The target is a thioesterase domain-containing protein from an unclassified Bradyrhizobium.

Target sequence: MARQIRRSSLEGAGNKKHPDPSSQGWMIRPGKISTLVGPFWERRVGGNVQIGIVCDPRHDNGKGKMHGGLLMTLADMGMGAVIRSTGDDVQCVTVQLDVAFLQAVDIGDFVTTECHIQHRTSGTIFVSGTLKTGEKAVASAQGVFKSLANVGLAWQGG

Starting nanobody binder, numbered sequentially along the chain: QVQLVETGGGLVQPGGSLKLSCAASGSVSSIESMGWYRQAPGKQRELVATMMGDGTIYSEDSVKGRFTISRDNAKNTVYLQMNSLKPEDTAVYYCNALKTSRYVEQYWGQGTQVTVSS

Here is the predicted structure of the unmutated complex.
């Protein structure tokens, strides 16, 4: 049975409350990685694309905190989403991703991306990003992506 | 590009059952998920259940075990079987389809009213 998103079940016993992403304008993002460790969520704010994920017990790094590798996955998805939002049929692949892990993420936290293209050549795209839960910055990232132009009509990379 | 038509809503007593249907037409081969949201009076629209192309299901915990989402790929149709209905399930139920291009693109049906009351 698939794991379910609970609208109110993320409310902890302590002071921390987390709103249900679907009630806050977020839409489930389709995709195979989303079915494996997701759901991942997508929202547009001021024309910029954000990606989010609720930290659940599957994401535990063995110490009650979100696995750093999943934060890297979230960063990569957020950067890719911003790149693809710049045009129809934009394709790219990750070449390099650097992540600084700033603060831990607790079970129940909703972590979101804010990513920006810093520079773009005909073949290379440089992106920066911040991952946050509420006001808390949890990671800082930089990425280099290769544009897959020039293979246009025939290429189906998926 | 994608049109969604819901059927199956209505009035039912608590404990009753309904089955909602949503048929998709148009550019259906690009749909990556189909599912159901609901909006009760004075509340925000919320996810009820959705099914991805690989069969993975996400559903709200409050309906888990009571509602079942299924599909008929030959008809491009998704169903929501709703059992053990409660007054708090009263809402307009919307079919939703998603595809991803530049963004997650969403398509909505017109909605079908489900009312659970004696």
């Amino acid at each position: 049975m698939a794991r379910q998103i609970r609208r109110s079940s993320l409310e902890g016993a302590g002071n921390k409350k987390h709103p249900d992403p679907s009630s806050q304008g977020w839409m489930i993002r389709p995709g195979k990685i989303s079915t494996l460790v997701g759901p991942f969520w997508e929202r547009r704010v001021g024309g910029n694309v954000q990606i989010g994920i609720v930290c659940d017990p599957r994401h535990d790094n063995g110490k009650g905190k979100m696995h750093g590798g999943l934060l890297m996955t979230l960063a990569d998805m957020g950067m890719g989403a911003v790149i693809r939002s710049t045009g129809d049929d934009v394709q790219c692949v990750t070449v390099q991703l650097d992540v600084a892990f700033l603060q831990a993420v607790d079970i129940g936290d909703f972590v979101t991306t804010e990513c920006h293209i810093q520079h773009r050549t005909s073949g290379t795209i440089f992106v920066s990003g911040t991952l946050k839960t509420g006001e808390k910055a949890v990671a800082s990232a930089q990425g280099v992506f290769k544009s897959l132009a020039n293979v246009g009509l025939a290429w189906q990379g998926g | 590009q994608v049109q969604l038509v819901e059927t199956g809503g209505g009035l039912v007593q608590p404990g009753g059952s309904l089955k909602l249907s949503c048929a998709a037409s148009g550019s259906v081969s690009s749909i990556e998920s189909m599912g159901w949201y609901r909006q009760a009076p004075g509340k925000q629209r919320e996810l009820v259940a959705t099914m991805m192309g690989d069969g993975t299901i996400y559903s709200e915990d409050s309906v888990k075990g009571r509602f079942t989402i299924s599909r008929d790929n030959a008809k491009n149709t998704v169903y929501l079987q709703m059992n053990s209905l409660k007054p708090e399930d009263t809402a307009v139920y919307y079919c939703n389809a998603l595809k991803t291009s530049r963004y997650v693109e969403q398509y909505w049906g017109q909605g079908t009213q489900v009312t659970v009351s004696s």

Every structure here is modeled, and every outcome is a prediction drawn from the modeled interface rather than a measurement.

## Trial 1: K99R

The binder's Lys99, in CDR3, has no steady contact with the target. Changing it to arginine is predicted to be neutral, and the starting design remains the parent sequence. The variant cannot be placed confidently on the target, but little effect is plausible when one positive side chain replaces another that has no partner.

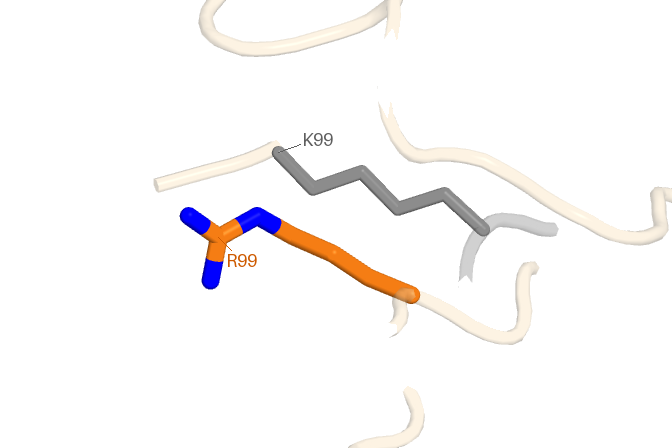
K99R, with the old side chain gray and the new one orange; target residues, blue in the close-ups, are too distant to appear here. The close-ups each come from a single predicted structure, whose polar contacts are dashed; a bond that most other predictions lack is treated as absent in the text.

## Trial 2: Y58Q and R102Q

Two binder residues become glutamine. Tyr58, in CDR2, lies against the target's Ile28 and Pro39 and hydrogen-bonds to the backbone of Ser34, while Arg102, in CDR3, rests on the target's Ser85, Gly87 and Asp88. The pair ranks worse and is dropped. No reliable arrangement emerges, and the cost could come from losing the aromatic ring, the positive charge near Asp88, or both.

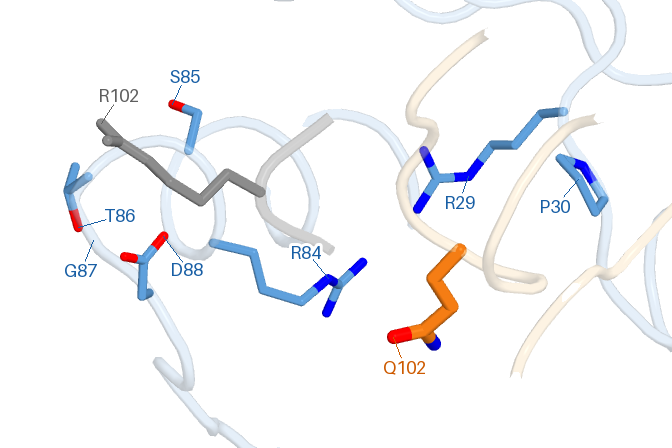
R102Q, overlaid on the parent's pose, with target residues including Ser85, Gly87 and Asp88.

## Trial 3: S101G

Glycine replaces Ser101 of CDR3, which only grazes the target's Arg84. The variant ranks about the same, so serine stays. Gly101 makes no lasting contact, and although the binder's Tyr103 gains a hydrogen bond to the target's Arg44, this brings no evident advantage.

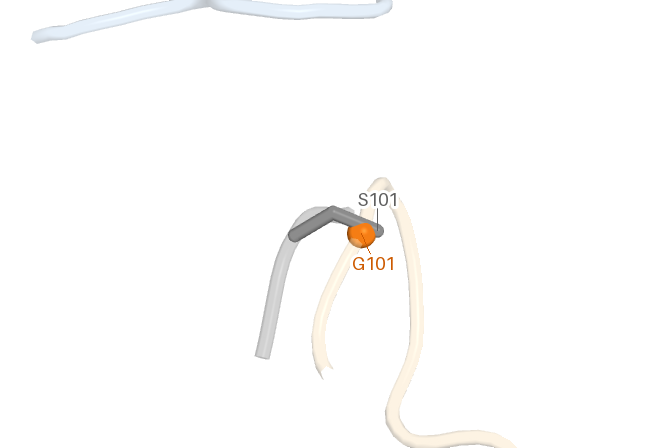
S101G, with no target residue near enough to be drawn.

## Trial 4: S59V

Ser59 of CDR2, in marginal contact with the target's Ile5, becomes valine. The mutation is predicted to be deleterious and is not kept. The modeled complex is too uncertain to show why, though the position may prefer a small polar side chain to a branched one.

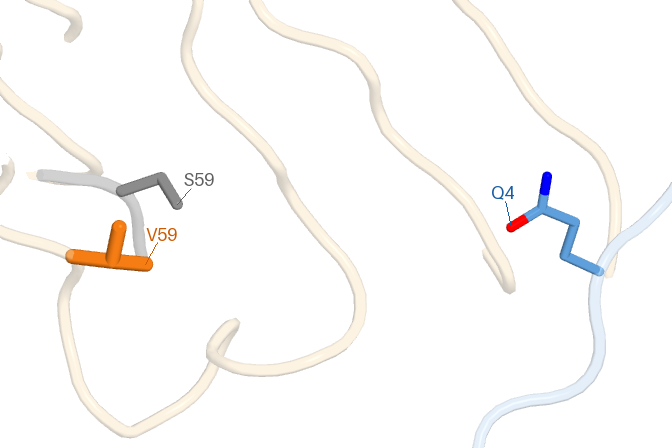
S59V beside the target's Gln4.

## Trial 5: I57M and S59T

In CDR2, methionine replaces Ile57, which has no steady target contact, and threonine replaces Ser59, which brushes the target's Ile5. Together they rank worse, leaving the parent sequence unchanged. Their new contacts cannot be assigned with confidence. Threonine keeps a hydroxyl but branches at the beta carbon as valine does, so branching at position 59 may be the shared problem, although I57M could also be responsible.

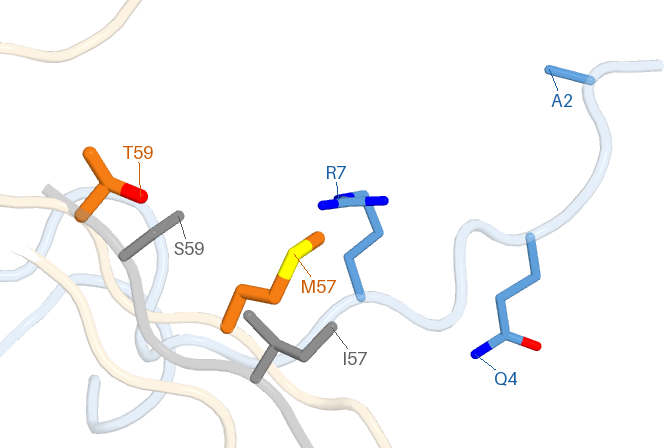
I57M and S59T with the target's Ala2, Gln4 and Arg7.

## Trial 6: S33A

Ser33 of CDR1, which lightly touches the target's Pro30, loses its hydroxyl to become alanine. This ranks better, and S33A enters the parent sequence. Ala33 has no steady target contact, so the contacts do not explain the gain. One possibility is that a hydroxyl is poorly accommodated at the edge of a nonpolar patch.

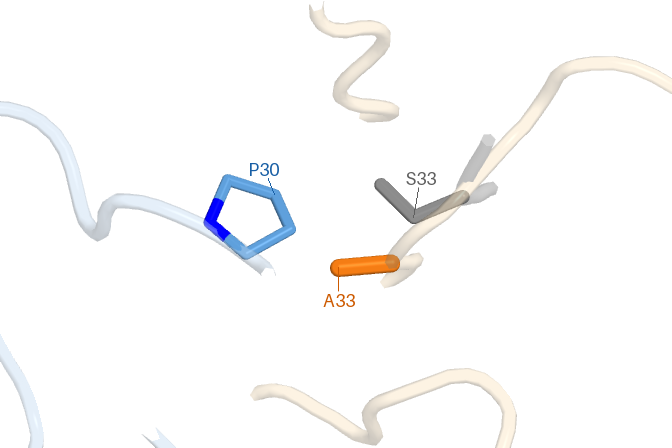
S33A near the target's Pro30.

## Trial 7: L98N and Y103R

Both mutations fall in CDR3, where Leu98 sits against the target's Ile28 and Pro30, and Tyr103 against its Arg44, Val49 and Ser85. The combination is predicted to be deleterious and is set aside.

Asn98 keeps the contact with Pro30 but loses Ile28. Arg103 forms a salt bridge with the target's Asp88, yet also brings its positive charge close to Arg44. Elsewhere, the binder's Val104 loses the target's Met27 and Arg29, while other binder residues gain contacts with Met27 and Ile28. Charge repulsion and reduced nonpolar contact at position 98 are both plausible costs, and the trial cannot separate them.

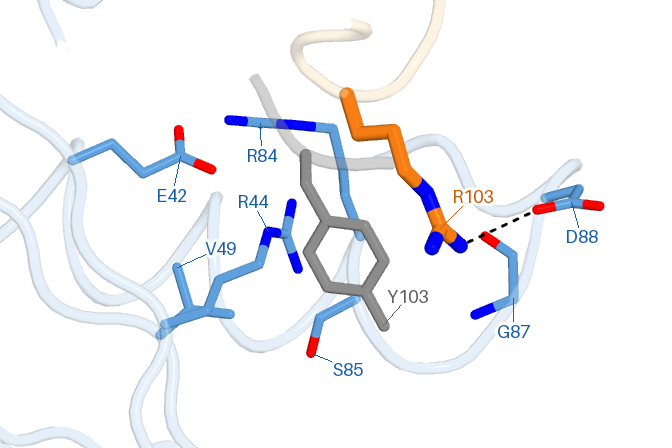
Y103R among target residues including Arg44, Val49, Ser85 and Asp88.

## Trial 8: L98F

The binder's Leu98, in contact with the target's Ile28 and Pro30, now changes alone to phenylalanine. The variant ranks far worse and is discarded. It has no dependable modeled orientation on the target. Since both side chains are hydrophobic, the likely difficulty is size or shape: a rigid ring may not fit where leucine does.

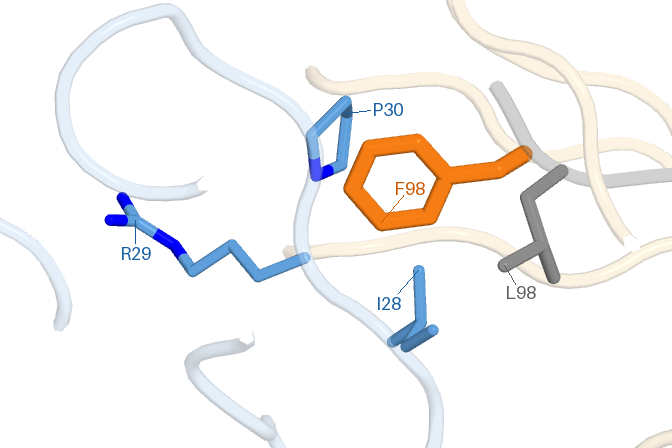
L98F with the target's Ile28, Arg29 and Pro30.

## Trial 9: E32L and L98D

Leucine replaces Glu32 of CDR1, which rests on the target's Pro30, and aspartate replaces the binder's Leu98, next to the target's Ile28 and Pro30. The predicted effect is strongly deleterious, and neither is retained. The geometry of the complex is uncertain. Burying a carboxylate against nonpolar side chains would be costly because it must shed water without gaining a partner, but E32L may contribute too.

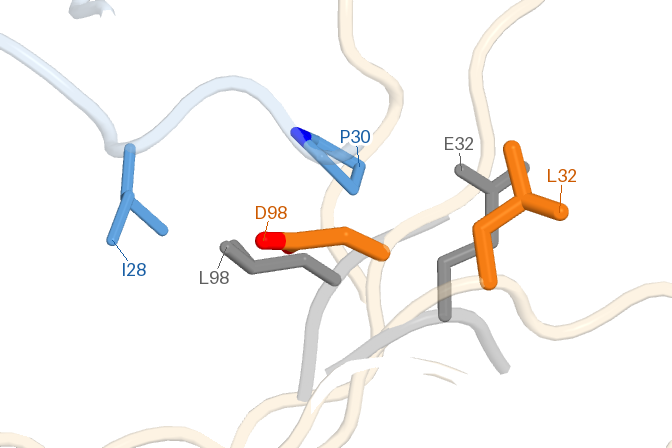
E32L and L98D with the target's Ile28 and Pro30.

## Trial 10: M52F

Met52 of CDR2, which contacts the target's Thr35 in the current parent, becomes phenylalanine. The mutation is predicted to be beneficial and joins S33A in the parent sequence. Phe52 keeps Thr35 and also reaches the target's Ile28 and Pro30, while the binder's framework residue Leu47 gains contact with the target's Trp41. A broad, flat ring probably covers this largely nonpolar surface more fully than flexible methionine does.

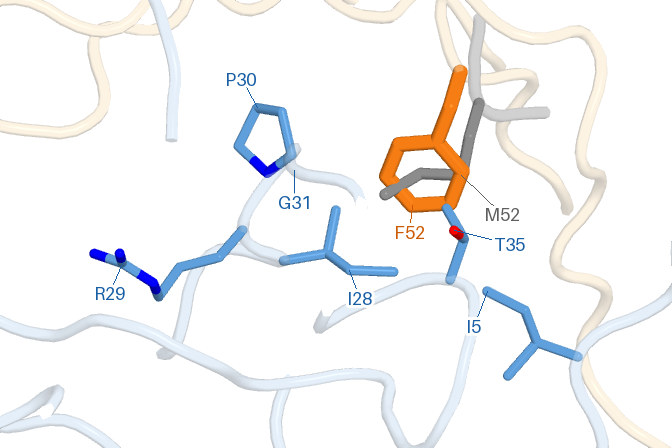
M52F with target residues including Ile28, Pro30 and Thr35.

## Trial 11: S101G

Glycine is tried again at the binder's Ser101, which in the present parent has no steady target contact. The prediction is neutral, and the parent sequence stands. Gly101 is likewise unengaged, although the binder's Ile57 picks up a contact with the target's Gln4. Similar results in two backgrounds suggest that the serine side chain contributes little.

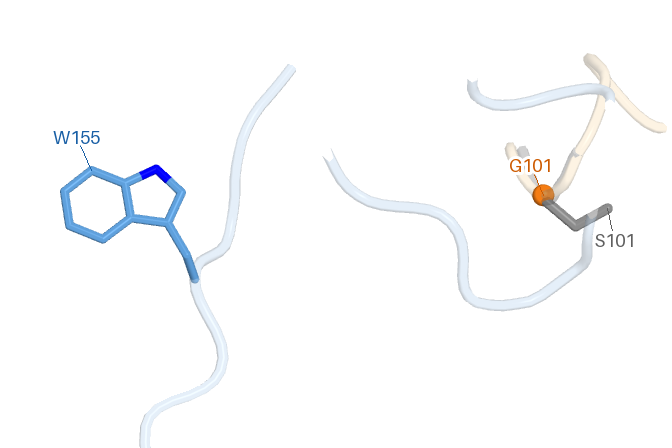
S101G with the target's Trp155.

## Trial 12: Y58R and R102N

The binder's Tyr58, nestled against the target's Ile28, Pro39 and Trp41, becomes arginine. Asparagine replaces the binder's Arg102, which lies along the target's Ser85, Gly87 and Asp88, with a hydrogen bond to the Ser85 backbone and a salt bridge to Asp88. This pair ranks far worse and is not adopted.

The new contacts cannot be read reliably. Arginine may suit the nonpolar site poorly, and short, neutral asparagine cannot reproduce the salt bridge. Either could account for the decline.

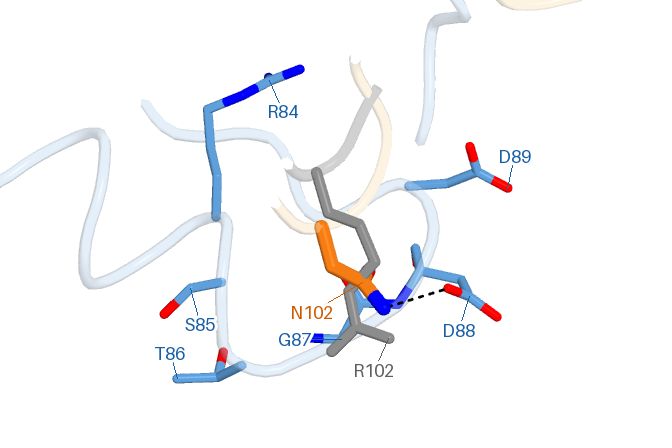
R102N beside the target's segment from Arg84 to Asp89.

## Trial 13: T56D and Y58D

Two CDR2 residues become aspartate: Thr56, which touches the target's Thr35, and Tyr58, which meets its Ile28, Pro39 and Trp41. The change is predicted to be strongly deleterious, so both original residues stay. No trustworthy placement is found. Every variant lacking Tyr58 has ranked lower, which suggests that its ring matters, although each also carries a second mutation.

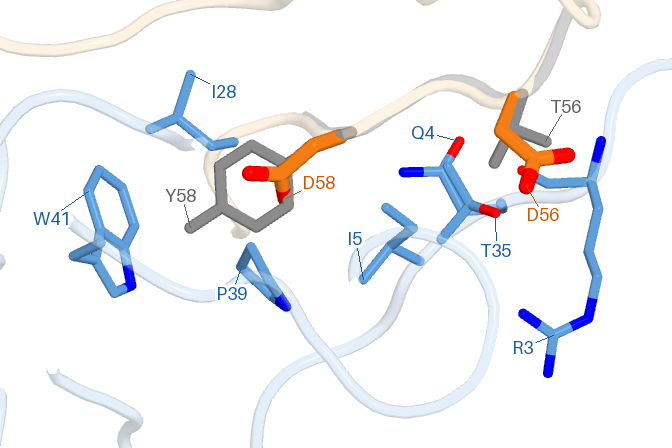
T56D and Y58D, overlaid on the parent's pose, with target residues including Ile28, Thr35, Pro39 and Trp41.

## Trial 14: T100W and S101F

Aromatic residues replace two neighbors in CDR3: Thr100, which just reaches the target's Pro30, and Ser101, which has no steady partner. The variant ranks far worse and is not carried forward.

Trp100 spreads over the target's Ile28, Arg29 and Pro30, while Phe101 finds no lasting contact. Meanwhile, the binder's Leu98 loses Ile28 and Pro30, and its Phe52 exchanges the target's Thr35 for Arg29. The bulky indole may make its contacts by displacing existing ones, though a cost from Phe101 cannot be excluded.

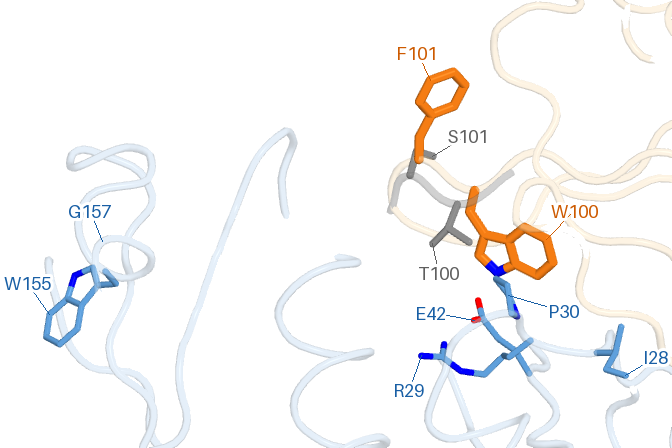
T100W and S101F with target residues including Ile28, Arg29, Pro30 and Trp155.

## Trial 15: V28T and L98A

Threonine replaces the binder's Val28, a CDR1 residue without steady target contact, and alanine replaces its Leu98, which leans on the target's Ile28 and Pro30. The result ranks better, and both mutations pass into the parent sequence.

The binder's Thr28 remains unengaged, and Ala98 only skims Pro30. Its Phe52 gains the target's Ser34, but Leu47 loses the target's Ile28 and Trp41, and Tyr103 loses the target's Val49. These contacts do not readily explain the improvement. A small nonpolar residue at position 98 might ease crowding, consistent with the poorer ranks of the variants carrying phenylalanine, asparagine or aspartate there, but its effect is not isolated from V28T.

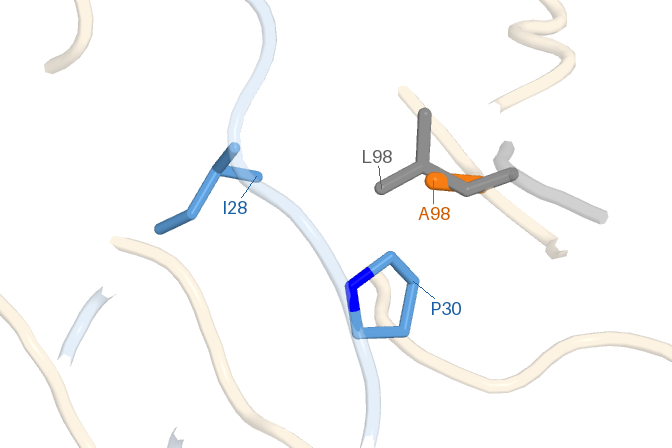
L98A with the target's Ile28 and Pro30.

## Trial 16: G53D and T100I

Gly53 of CDR2, which has no steady target contact, becomes aspartate, and Thr100 of CDR3, in glancing contact with the target's Arg29 and Pro30, becomes isoleucine. The pair is predicted to be beneficial and is kept.

Ile100 now sits against Arg29 and Pro30, whereas Asp53 has no consistent partner. The binder's Leu47, Phe52 and Thr56 gain contacts with the target's Trp41, Ile5 and Arg3, respectively. Isoleucine plausibly adds nonpolar surface against the proline ring and the aliphatic part of arginine without the bulk of tryptophan, although G53D may help indirectly.

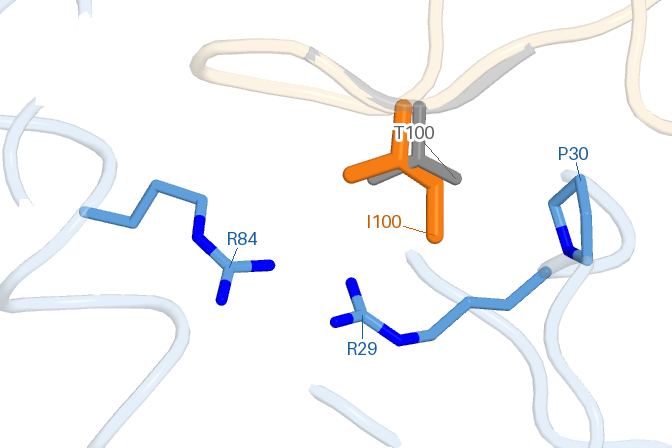
T100I with the target's Arg29, Pro30 and Arg84.

## The resulting design

The best design carries V28T, S33A, M52F, G53D, L98A and T100I. It ranks far better than the start, and its interface is modeled with confidence.

Final sequence: QVQLVETGGGLVQPGGSLKLSCAASGSTSSIEAMGWYRQAPGKQRELVATMFDDGTIYSEDSVKGRFTISRDNAKNTVYLQMNSLKPEDTAVYYCNAAKISRYVEQYWGQGTQVTVSS

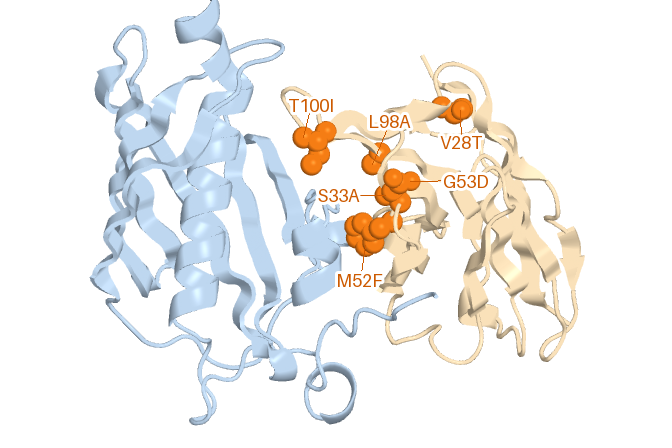
The whole final complex, with the target pale blue, the binder pale orange and the side chains that differ from the start as orange spheres.

The predictions favor a binder that covers the target's stretch from Met27 to Pro30 with nonpolar side chains of well-matched size. The clearest case is phenylalanine at binder position 52, which reaches from the target's Ile28 and Pro30 to its Ile5, Ser34 and Thr35. Alanine is favored at binder position 33. On the evidence of paired mutations, so are a small nonpolar residue at 98 and a medium-sized aliphatic one at 100.

Around this center, the predictions favor keeping the binder's aromatic Tyr58 against the target's Ile28, Pro39 and Trp41, its long, positive Arg102 beside Ser85 and Asp88, and its uncharged Tyr103 beside Arg44, though none is varied alone. The modeled interface also includes backbone hydrogen bonds from the binder's Leu47 to the target's Ser22, from Ile57 to Arg3 and Ile5, and from Val104 to Glu42. Binder position 59 does best with small, unbranched serine, which hydrogen-bonds to the target's Gln4 in the final model.

The binder mutations most clearly disfavored are phenylalanine at 98 and valine at 59. With less certainty about individual causes, the predictions also argue against polar or charged replacements for Tyr58 and Leu98, removal of the charge at 102, a positive charge at 103, and bulky aromatic rings at 100 and 101 together.